The binder covered a mixed helix and strand surface on 6,7-dimethyl-8-ribityllumazine synthase from Alphaproteobacteria. This 70-residue minibinder paired its second strand with an exposed target strand and laid its helices against the neighbouring target helices.

Target sequence: MGEIRLTNFKVLIVISKYYKEISDNLLNSAIAFIQNKNVNFDILEVPGALEIPQAINLQVKNMNSSEFNYDGYIALGCVIRGETYHFEIVSNESNRALMNVAINNRIPIGNGIITTYNYDQALKRSFEKGHEASKACLELIKIHNTTNSLDQV

Starting binder: QEPSEFIEAAIAAGGIVEVVRQGNVNIVRGMANRAQAIAALERKLAETEDEDQREILTDIIEELRAEQQQ

Structure prediction before any mutation:
Amino acid sequence: MGEIRLTNFKVLIVISKYYKEISDNLLNSAIAFIQNKNVNFDILEVPGALEIPQAINLQVKNMNSSEFNYDGYIALGCVIRGETYHFEIVSNESNRALMNVAINNRIPIGNGIITTYNYDQALKRSFEKGHEASKACLELIKIHNTTNSLDQV
Amino acid sequence: QEPSEFIEAAIAAGGIVEVVRQGNVNIVRGMANRAQAIAALERKLAETEDEDQREILTDIIEELRAEQQQ
């Protein structure tokens, strides 16, 4: 009995580098998980958290090239209260837009945007959040492909 | 033009094979590499002194190793 072939997945990591060490930790743990699952990936850097959902939406709506078609997306970023101008706006709008892009386009997105009260909290969670977002992305890819692919295989 | 400082840091994290262009944007491309999946985390663990972060890194590394043995 054959199994669904889920190899050769390709994901796009969209990452903001505003906080360098946090961004490195997010990326390292995300890449480790993705590579361990035998998944290929591209990385697109954006200036900040507000640009993450916009970049994903632009990539989805404007990409007709097989080279830049992705099975899922991983959002990595960090918004810290008191260090980010208009923290509530950036945090709420980034996360709301990300959910809207995912639902409206029916695409898997793992959300790894850290929102915390201070730098130390964000730093401590940065490996876990990158790992969790990547895991969520790949699980959503599986759900998406199983729902749309050959259920009897 | 040299890759941005962030792209170079991503290359140092391992598993990066090239930089490709999409119009005016540089995209860093990585390939599946199970052998490298843990190496970057182990290097970071060796440099990490915070006990909470060390525990998180250790748990992740152990999870990935267990999955590789399947």
């Amino acid at each position: 009995m054959g199994e669904i072939r889920l190899t050769n997945f390709k994901v796009l990591i969209v990452i903001s580098k505003y906080y360098k060490e946090i961004s490195d930790n997010l990326l390292n743990s995300a890449i480790a998980f993705i590579q361990n699952k035998n998944v290929n990936f591209d990385i697109l850097e954006v200036p900040g958290a507000l640009e993450i959902p916009q970049a994903i939406n632009l990539q989805v709506k404007n990409m007709n090239s097989s080279e830049f078609n992705y099975d899922g997306y991983i959002a990595l970023g960090c918004v810290i209260r008191g260090e980010t101008y208009h923290f509530e706006i950036v945090s709420n709008e980034s996360n709301r837009a990300l959910m809207n892009v995912a639902i409206n386009n029916r695409i898997p997105i793992g959300n790894g945007i850290i929102t915390t009260y201070n730098y130390d909290q964000a730093l401590k969670r940065s490996f876990e959040k990158g790992h969790e977002a990547s895991k969520a992305c790949l699980e959503l890819i599986k759900i998406h492909n199983t729902t749309n692919s050959l259920d009897q295989v | 033009q040299e890759p941005s400082e962030f792209i170079e840091a991503a290359i140092a994290a391992g598993g990066i094979v090239e930089v490709v262009r999409q119009g005016n944007v540089n995209i860093v491309r990585g390939m599946a590499n199970r052998a490298q999946a843990i190496a970057a985390l182990e290097r970071k663990l060796a440099e990490t002194e915070d006990e909470d972060q060390r525990e998180i890194l250790t748990d992740i590394i152990e999870e990935l190793r267990a999955e590789q043995q399947q």

All structures and binding effects here are model predictions, and experiments might show otherwise. Each round changed the best binder so far, called the template.

## Round 1: Position 37

Ala37, in the binder's second helix against target Ala32, Gln35 and Asn36, became Gly. There was reason to expect neither stronger nor weaker binding, so the template stayed. Gly only grazed target Ala32 and Gln35, suggesting that the methyl group contributed little.

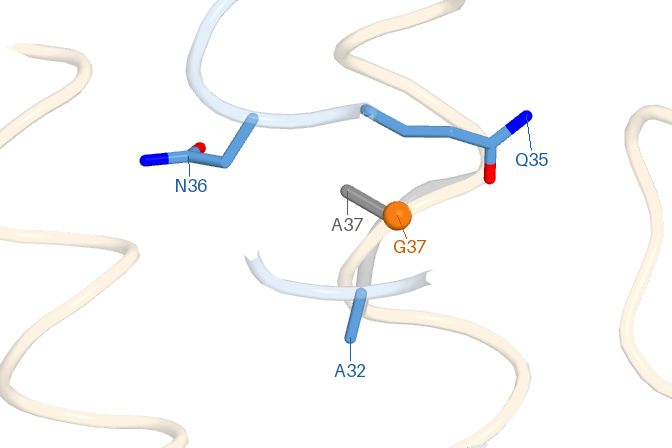
Ala37 to Gly, with the old side chain gray, the new residue orange, and target Ala32, Gln35 and Asn36 blue. Each close-up shows one of several predicted models, with close polar atoms joined by dashes; the description keeps to bonds found in a majority of the models.

## Round 2: Position 22

Gln22 to Leu replaced a first-strand residue that hydrogen-bonded to target Gln59 and rested on Phe68. The variant seemed, in the model, to bind less strongly than the template. It could not be placed reliably, though losing the polar amide was a plausible cause.

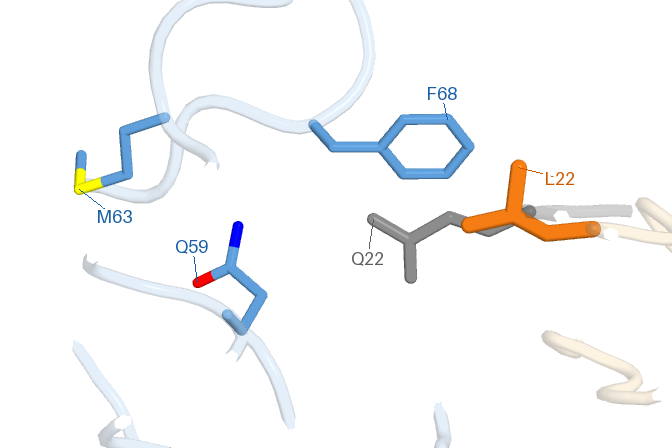
Gln22 to Leu, with target Gln59, Met63 and Phe68.

## Round 3: Positions 44, 57 and 67

Lys44 to Ile, Leu57 to Tyr and Glu67 to Val came together. Lys44 and Leu57 had touched target Phe127, while Lys44 and Glu67 formed salt bridges with target Glu21 and Lys37, respectively. Predicted affinity fell sharply. Without a dependable structure, lost charge pairing could not be separated from crowding by Tyr.

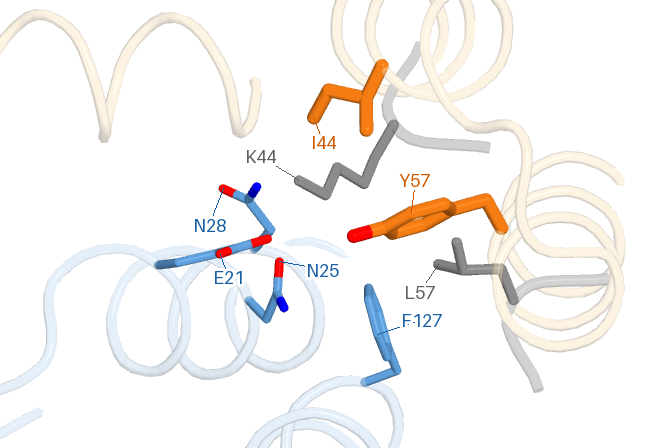
Lys44 to Ile and Leu57 to Tyr, with target Glu21, Asn25, Asn28 and Phe127.

## Round 4: Positions 6, 37 and 53

Phe6, against target Lys17, Leu27 and Glu45, became Ile. Ala37, beside target Gln35, and Gln53, bonded to the backbone of target Leu123, both became Phe. In silico, this lowered affinity greatly, leaving the binding geometry uncertain. A ring may not have fitted the space Ala37 occupied, but that change was not isolated.

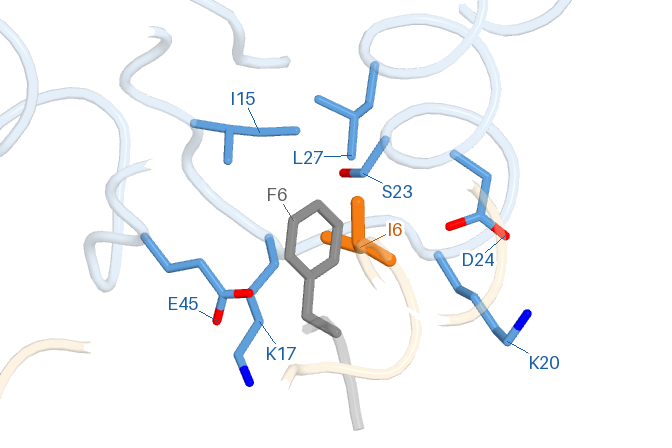
Phe6 to Ile, with target residues including Lys17, Leu27 and Glu45.

## Round 5: Positions 30, 41 and 57

The changes were Gly30 to Leu, Leu41 to Phe and Leu57 to Trp. Gly30 had paired with the backbone of target Phe41; the leucines lay against target Asn28, Ala32 and Phe127. Much weaker binding was to be expected. No convincing complex emerged, perhaps because the combined bulk held the surfaces apart.

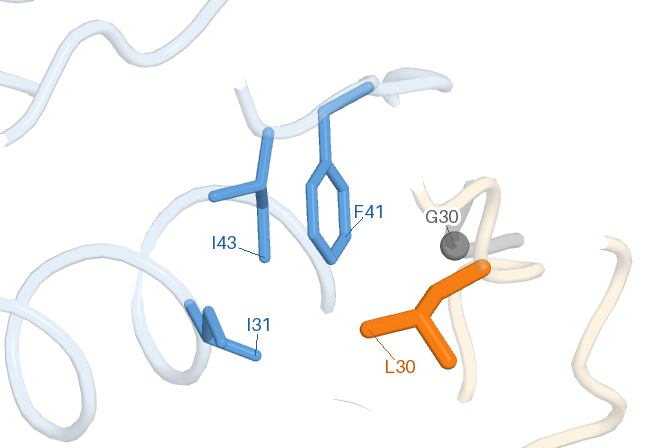
Gly30 to Leu, with target Ile31, Phe41 and Ile43.

## Round 6: Positions 17, 34 and 37

Val17 to Lys and Arg34 to Lys accompanied Ala37 to Gly. Val17 had no lasting target contact, while Arg34 hydrogen-bonded to the backbone of target Asn36, which Ala37 also touched. The modelled variant seemed to bind far less strongly, and its placement was unreliable. Since Gly37 alone was tolerated, the lysines or the combination were probably responsible.

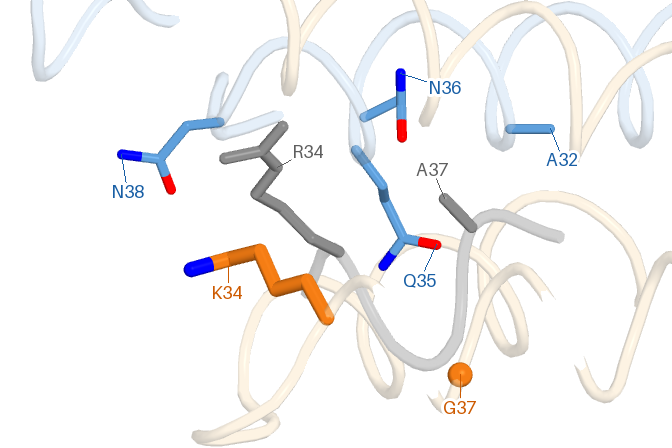
Ala37 to Gly and Arg34 to Lys, laid onto the earlier pose, with target Ala32, Gln35, Asn36 and Asn38.

## Round 7: Positions 5, 21 and 31

Glu5 to Gln and Arg21 to Val altered residues that merely brushed the target. Met31 to Ser shortened a loop residue that lay against target Asn40 and bonded through its backbone to Gln35. Computed affinity decreased. The complex was too uncertain to show why.

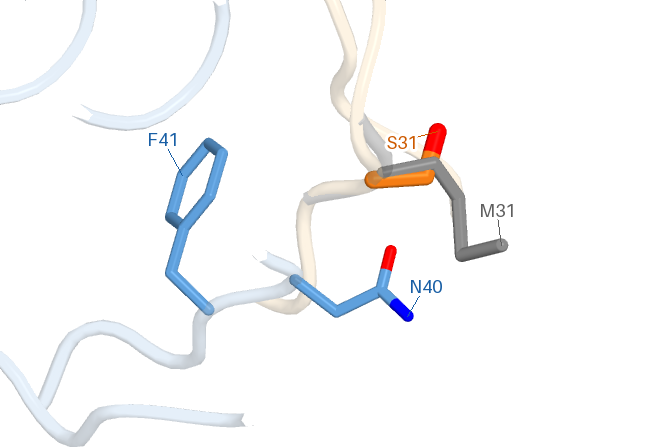
Met31 to Ser, with target Asn40 and Phe41.

## Round 8: Positions 7, 53 and 60

Ile7, without a steady contact, became His. Gln53, bonded to target Leu123, became Trp, and Ile60, against target Phe127 and His131, became Gln. In silico, affinity was essentially unaltered, and the template was kept. Trp53 lay against target Leu123, Lys124 and Phe127, while Gln60 bonded to the Phe127 backbone. New contacts may have offset lost ones.

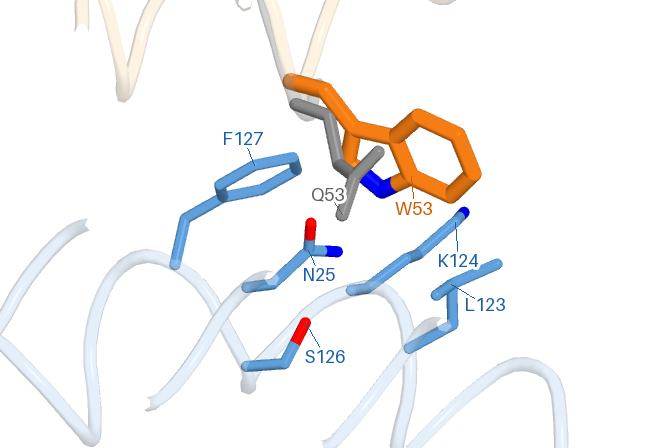
Gln53 to Trp, with target residues including Leu123, Lys124 and Phe127.

## Round 9: Positions 22, 47 and 60

Gln22, Glu47 and Ile60 all became Arg. Gln22 had bonded to target Gln59, Ile60 had touched target Phe127 and His131, and Glu47 lacked a regular partner. There was reason to expect similar binding, so nothing was carried forward. The binder shifted: Arg22 kept only target Phe68, Arg60 lost contact, and the binder's Gly14 backbone bonded to target Gln35, possibly compensating.

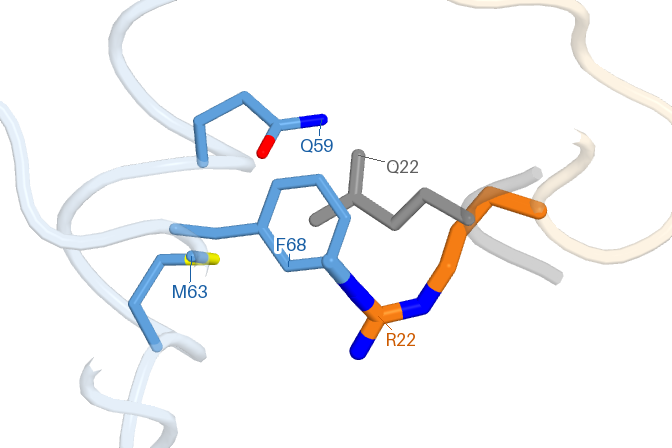
Gln22 to Arg, with target Gln59, Met63 and Phe68.

## Round 10: Position 10

Ala10 to Phe enlarged a first-helix residue that scarcely reached target Leu27 and Ile43. The variant was predicted to bind far more strongly and became the template. The ring settled against target Ile31, Gln35 and Phe41, and binder Phe6 also reached Ile31. It probably filled a largely hydrophobic gap between target helix and strand that Ala was too short to occupy.

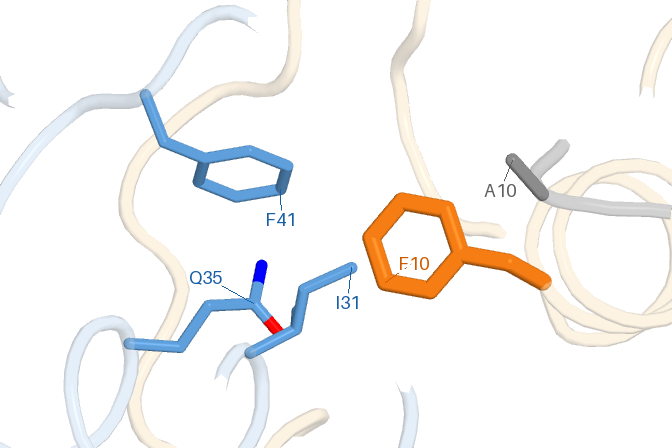
Ala10 to Phe, with the old binder laid onto the new pose beside target Ile31, Gln35 and Phe41.

## Round 11: Positions 27, 28 and 56

The Phe10 template received Ile27 to Gln, Val28 to Met and Ile56 to Met. Ile27 had touched target Asp42 and Phe68, Val28 paired with target Ile43, and Ile56 met target Phe127 and Glu128. Predicted affinity dropped steeply, with no trustworthy arrangement. Beta-branched residues favor strands, so replacing Ile27 and Val28 may have loosened the pairing.

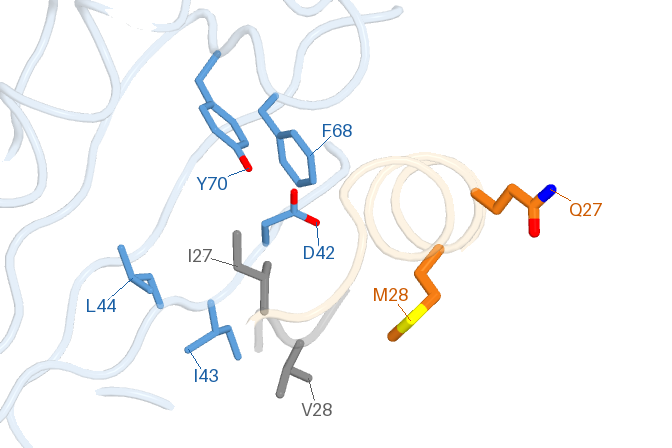
Ile27 to Gln and Val28 to Met, laid onto the earlier pose, with target Asp42, Ile43, Leu44, Phe68 and Tyr70.

## Round 12: Position 22

Gln22 to Leu was tried on this template, where Gln still engaged target Gln59 and Phe68. In silico, it lowered affinity greatly. Leu kept the Phe68 contact but lost the hydrogen bond, and binder Val20 came off Phe68. Given the tolerance of Arg in round 9, the site seemed to prefer polarity without always requiring that bond.

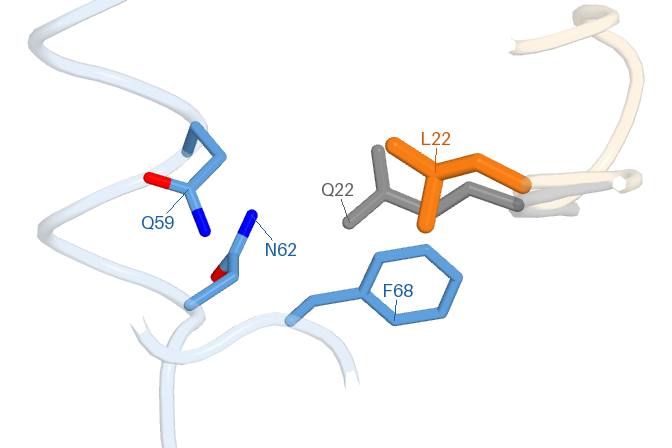
Gln22 to Leu, with target Gln59, Asn62 and Phe68.

## Round 13: Positions 21, 34 and 44

Arg21, skimming target Phe68, became Ile; Arg34, bonded to target Asn36, became Pro; and Lys44, against target Phe127, became Arg. There was reason to expect much weaker binding. Arg44 gained bonds to target Glu21 and Asn25, but Pro34 made only glancing contact, and binder Phe6 and Phe10 lost target Ile31 and Gln35, respectively. Those losses may have outweighed the gains.

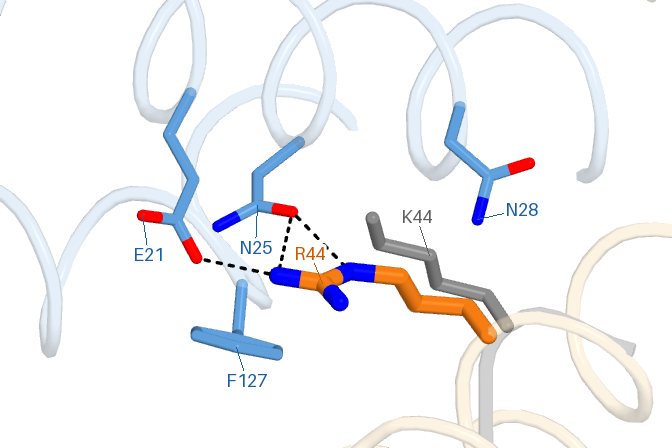
Lys44 to Arg, with target Glu21, Asn25, Asn28 and Phe127.

## Round 14: Positions 5, 27 and 29

Glu5, near target Asp24, became Lys, and Ile27, against target Asp42 and Phe68, became Phe. Arg29, salt-bridged to target Asp42 and Glu67, became Glu. The modelled variant seemed to bind far less strongly. Lys5 found no partner, and Phe27 met target Leu12, Leu44 and Gln59. Glu29 paired with target Lys10 but faced the negative Asp42, plausibly a poor trade, though no change was isolated.

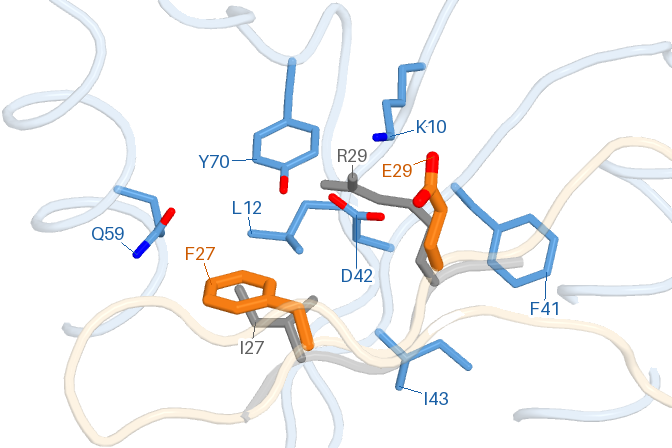
Ile27 to Phe and Arg29 to Glu, with target residues including Lys10, Leu12, Asp42 and Gln59.

## Round 15: Position 60

Ile60, against target Phe127 and His131, became Arg, this time alone. Computed affinity decreased. As in round 9, Arg found no stable contact and the binder shifted. The long, charged chain probably suited this aromatic patch poorly, a cost that the earlier template or companion changes may have masked.

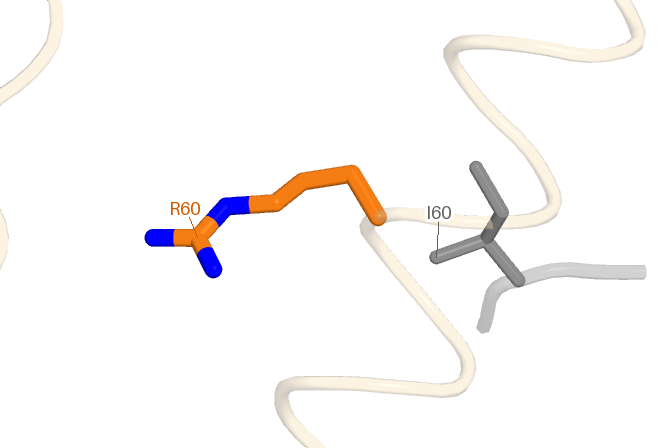
Ile60 to Arg, with the old binder laid onto the new pose and no target residue near enough to draw.

## Round 16: Positions 21, 22 and 56

Arg21, at the fringe of target Phe68, and Gln22, bonded to target Gln59, both became His. Ile56, against target Phe127 and Glu128, became Pro. In silico, affinity fell. His21 made no steady contact, His22 kept only Phe68, and Pro56 just brushed target Lys124. Besides these losses, proline may have distorted the third helix.

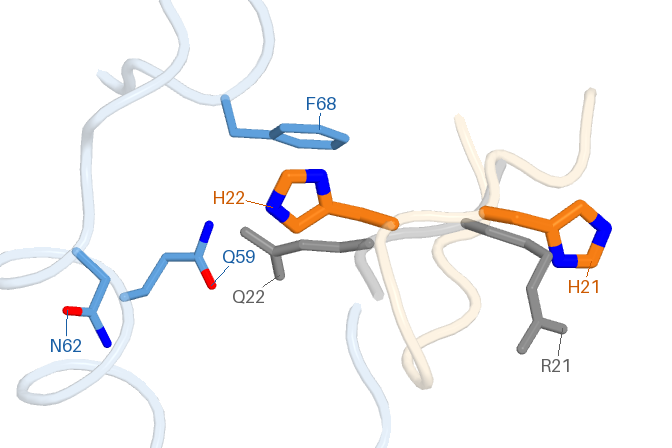
Gln22 to His and Arg21 to His, with target Gln59, Asn62 and Phe68.

## Round 17: Positions 32, 34 and 40

Binder Ala32, against target Asn38, Val39 and Asn40, became Gly. Arg34, bonded to target Asn36, became Pro, and Ala40, hardly reaching target Asn28, became Ile. There was reason to expect stronger binding, and this became the template.

Gly32 and binder Asn33 gained backbone hydrogen bonds to target Val39 and Gln35, respectively. Pro34 rested on target Asn36 and Asn38, and Ile40 on Asn28. Glycine's flexibility may have let the loop fit closer, but no change could be credited alone, and Pro34 had also appeared in round 13.

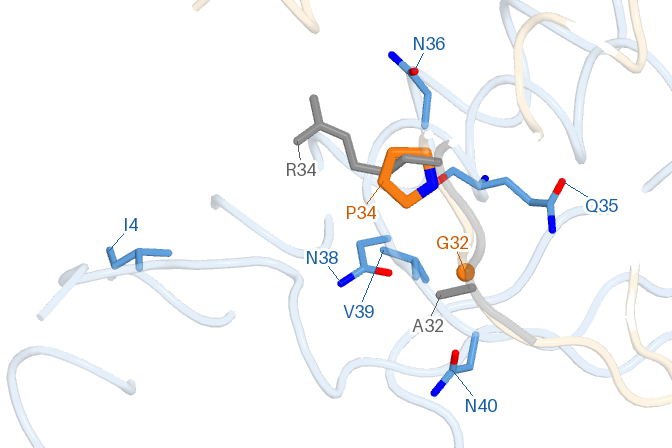
Ala32 to Gly and Arg34 to Pro, with target residues including Gln35, Asn36, Asn38, Val39 and Asn40.

## What this target wants

The best design carried Ala10 to Phe, Ala32 to Gly, Arg34 to Pro and Ala40 to Ile, and was predicted to bind far more strongly than the start.

Final binder: QEPSEFIEAFIAAGGIVEVVRQGNVNIVRGMGNPAQAIAILERKLAETEDEDQREILTDIIEELRAEQQQ

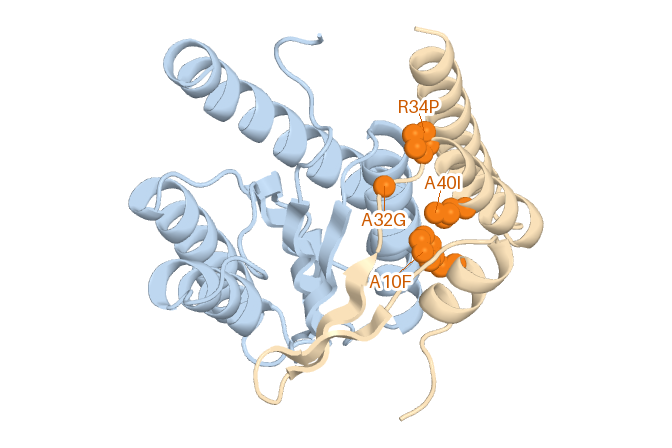
The final complex, with the target pale blue, the binder pale orange and the changed side chains as orange spheres.

The predictions favored a binder strand paired through Val28 and Gly30 with target Ile43 and Phe41, followed by a loop offering further backbone bonds. Nearby, they favored keeping Ile27 against target Phe68, a polar residue at 22, preferably Gln, facing target Gln59, and a positive Arg29 facing target Asp42 and Glu67.

The clearest gain came from an aromatic residue at binder position 10, although only its contact with target Gln35 persisted in the final model. Binder Phe6, Ile40, Leu41 and Leu64 covered the same target helix, while the aliphatic Ile56, Leu57 and Ile60 gathered around target Phe127.

The predictions argued most directly against Leu at 22 and Arg at 60. With less certainty, because the changes came in groups, they disfavored bulk at 30, 37, 41 and 57, an acid at 29, proline at 56, and loss of beta-branching in the paired strand.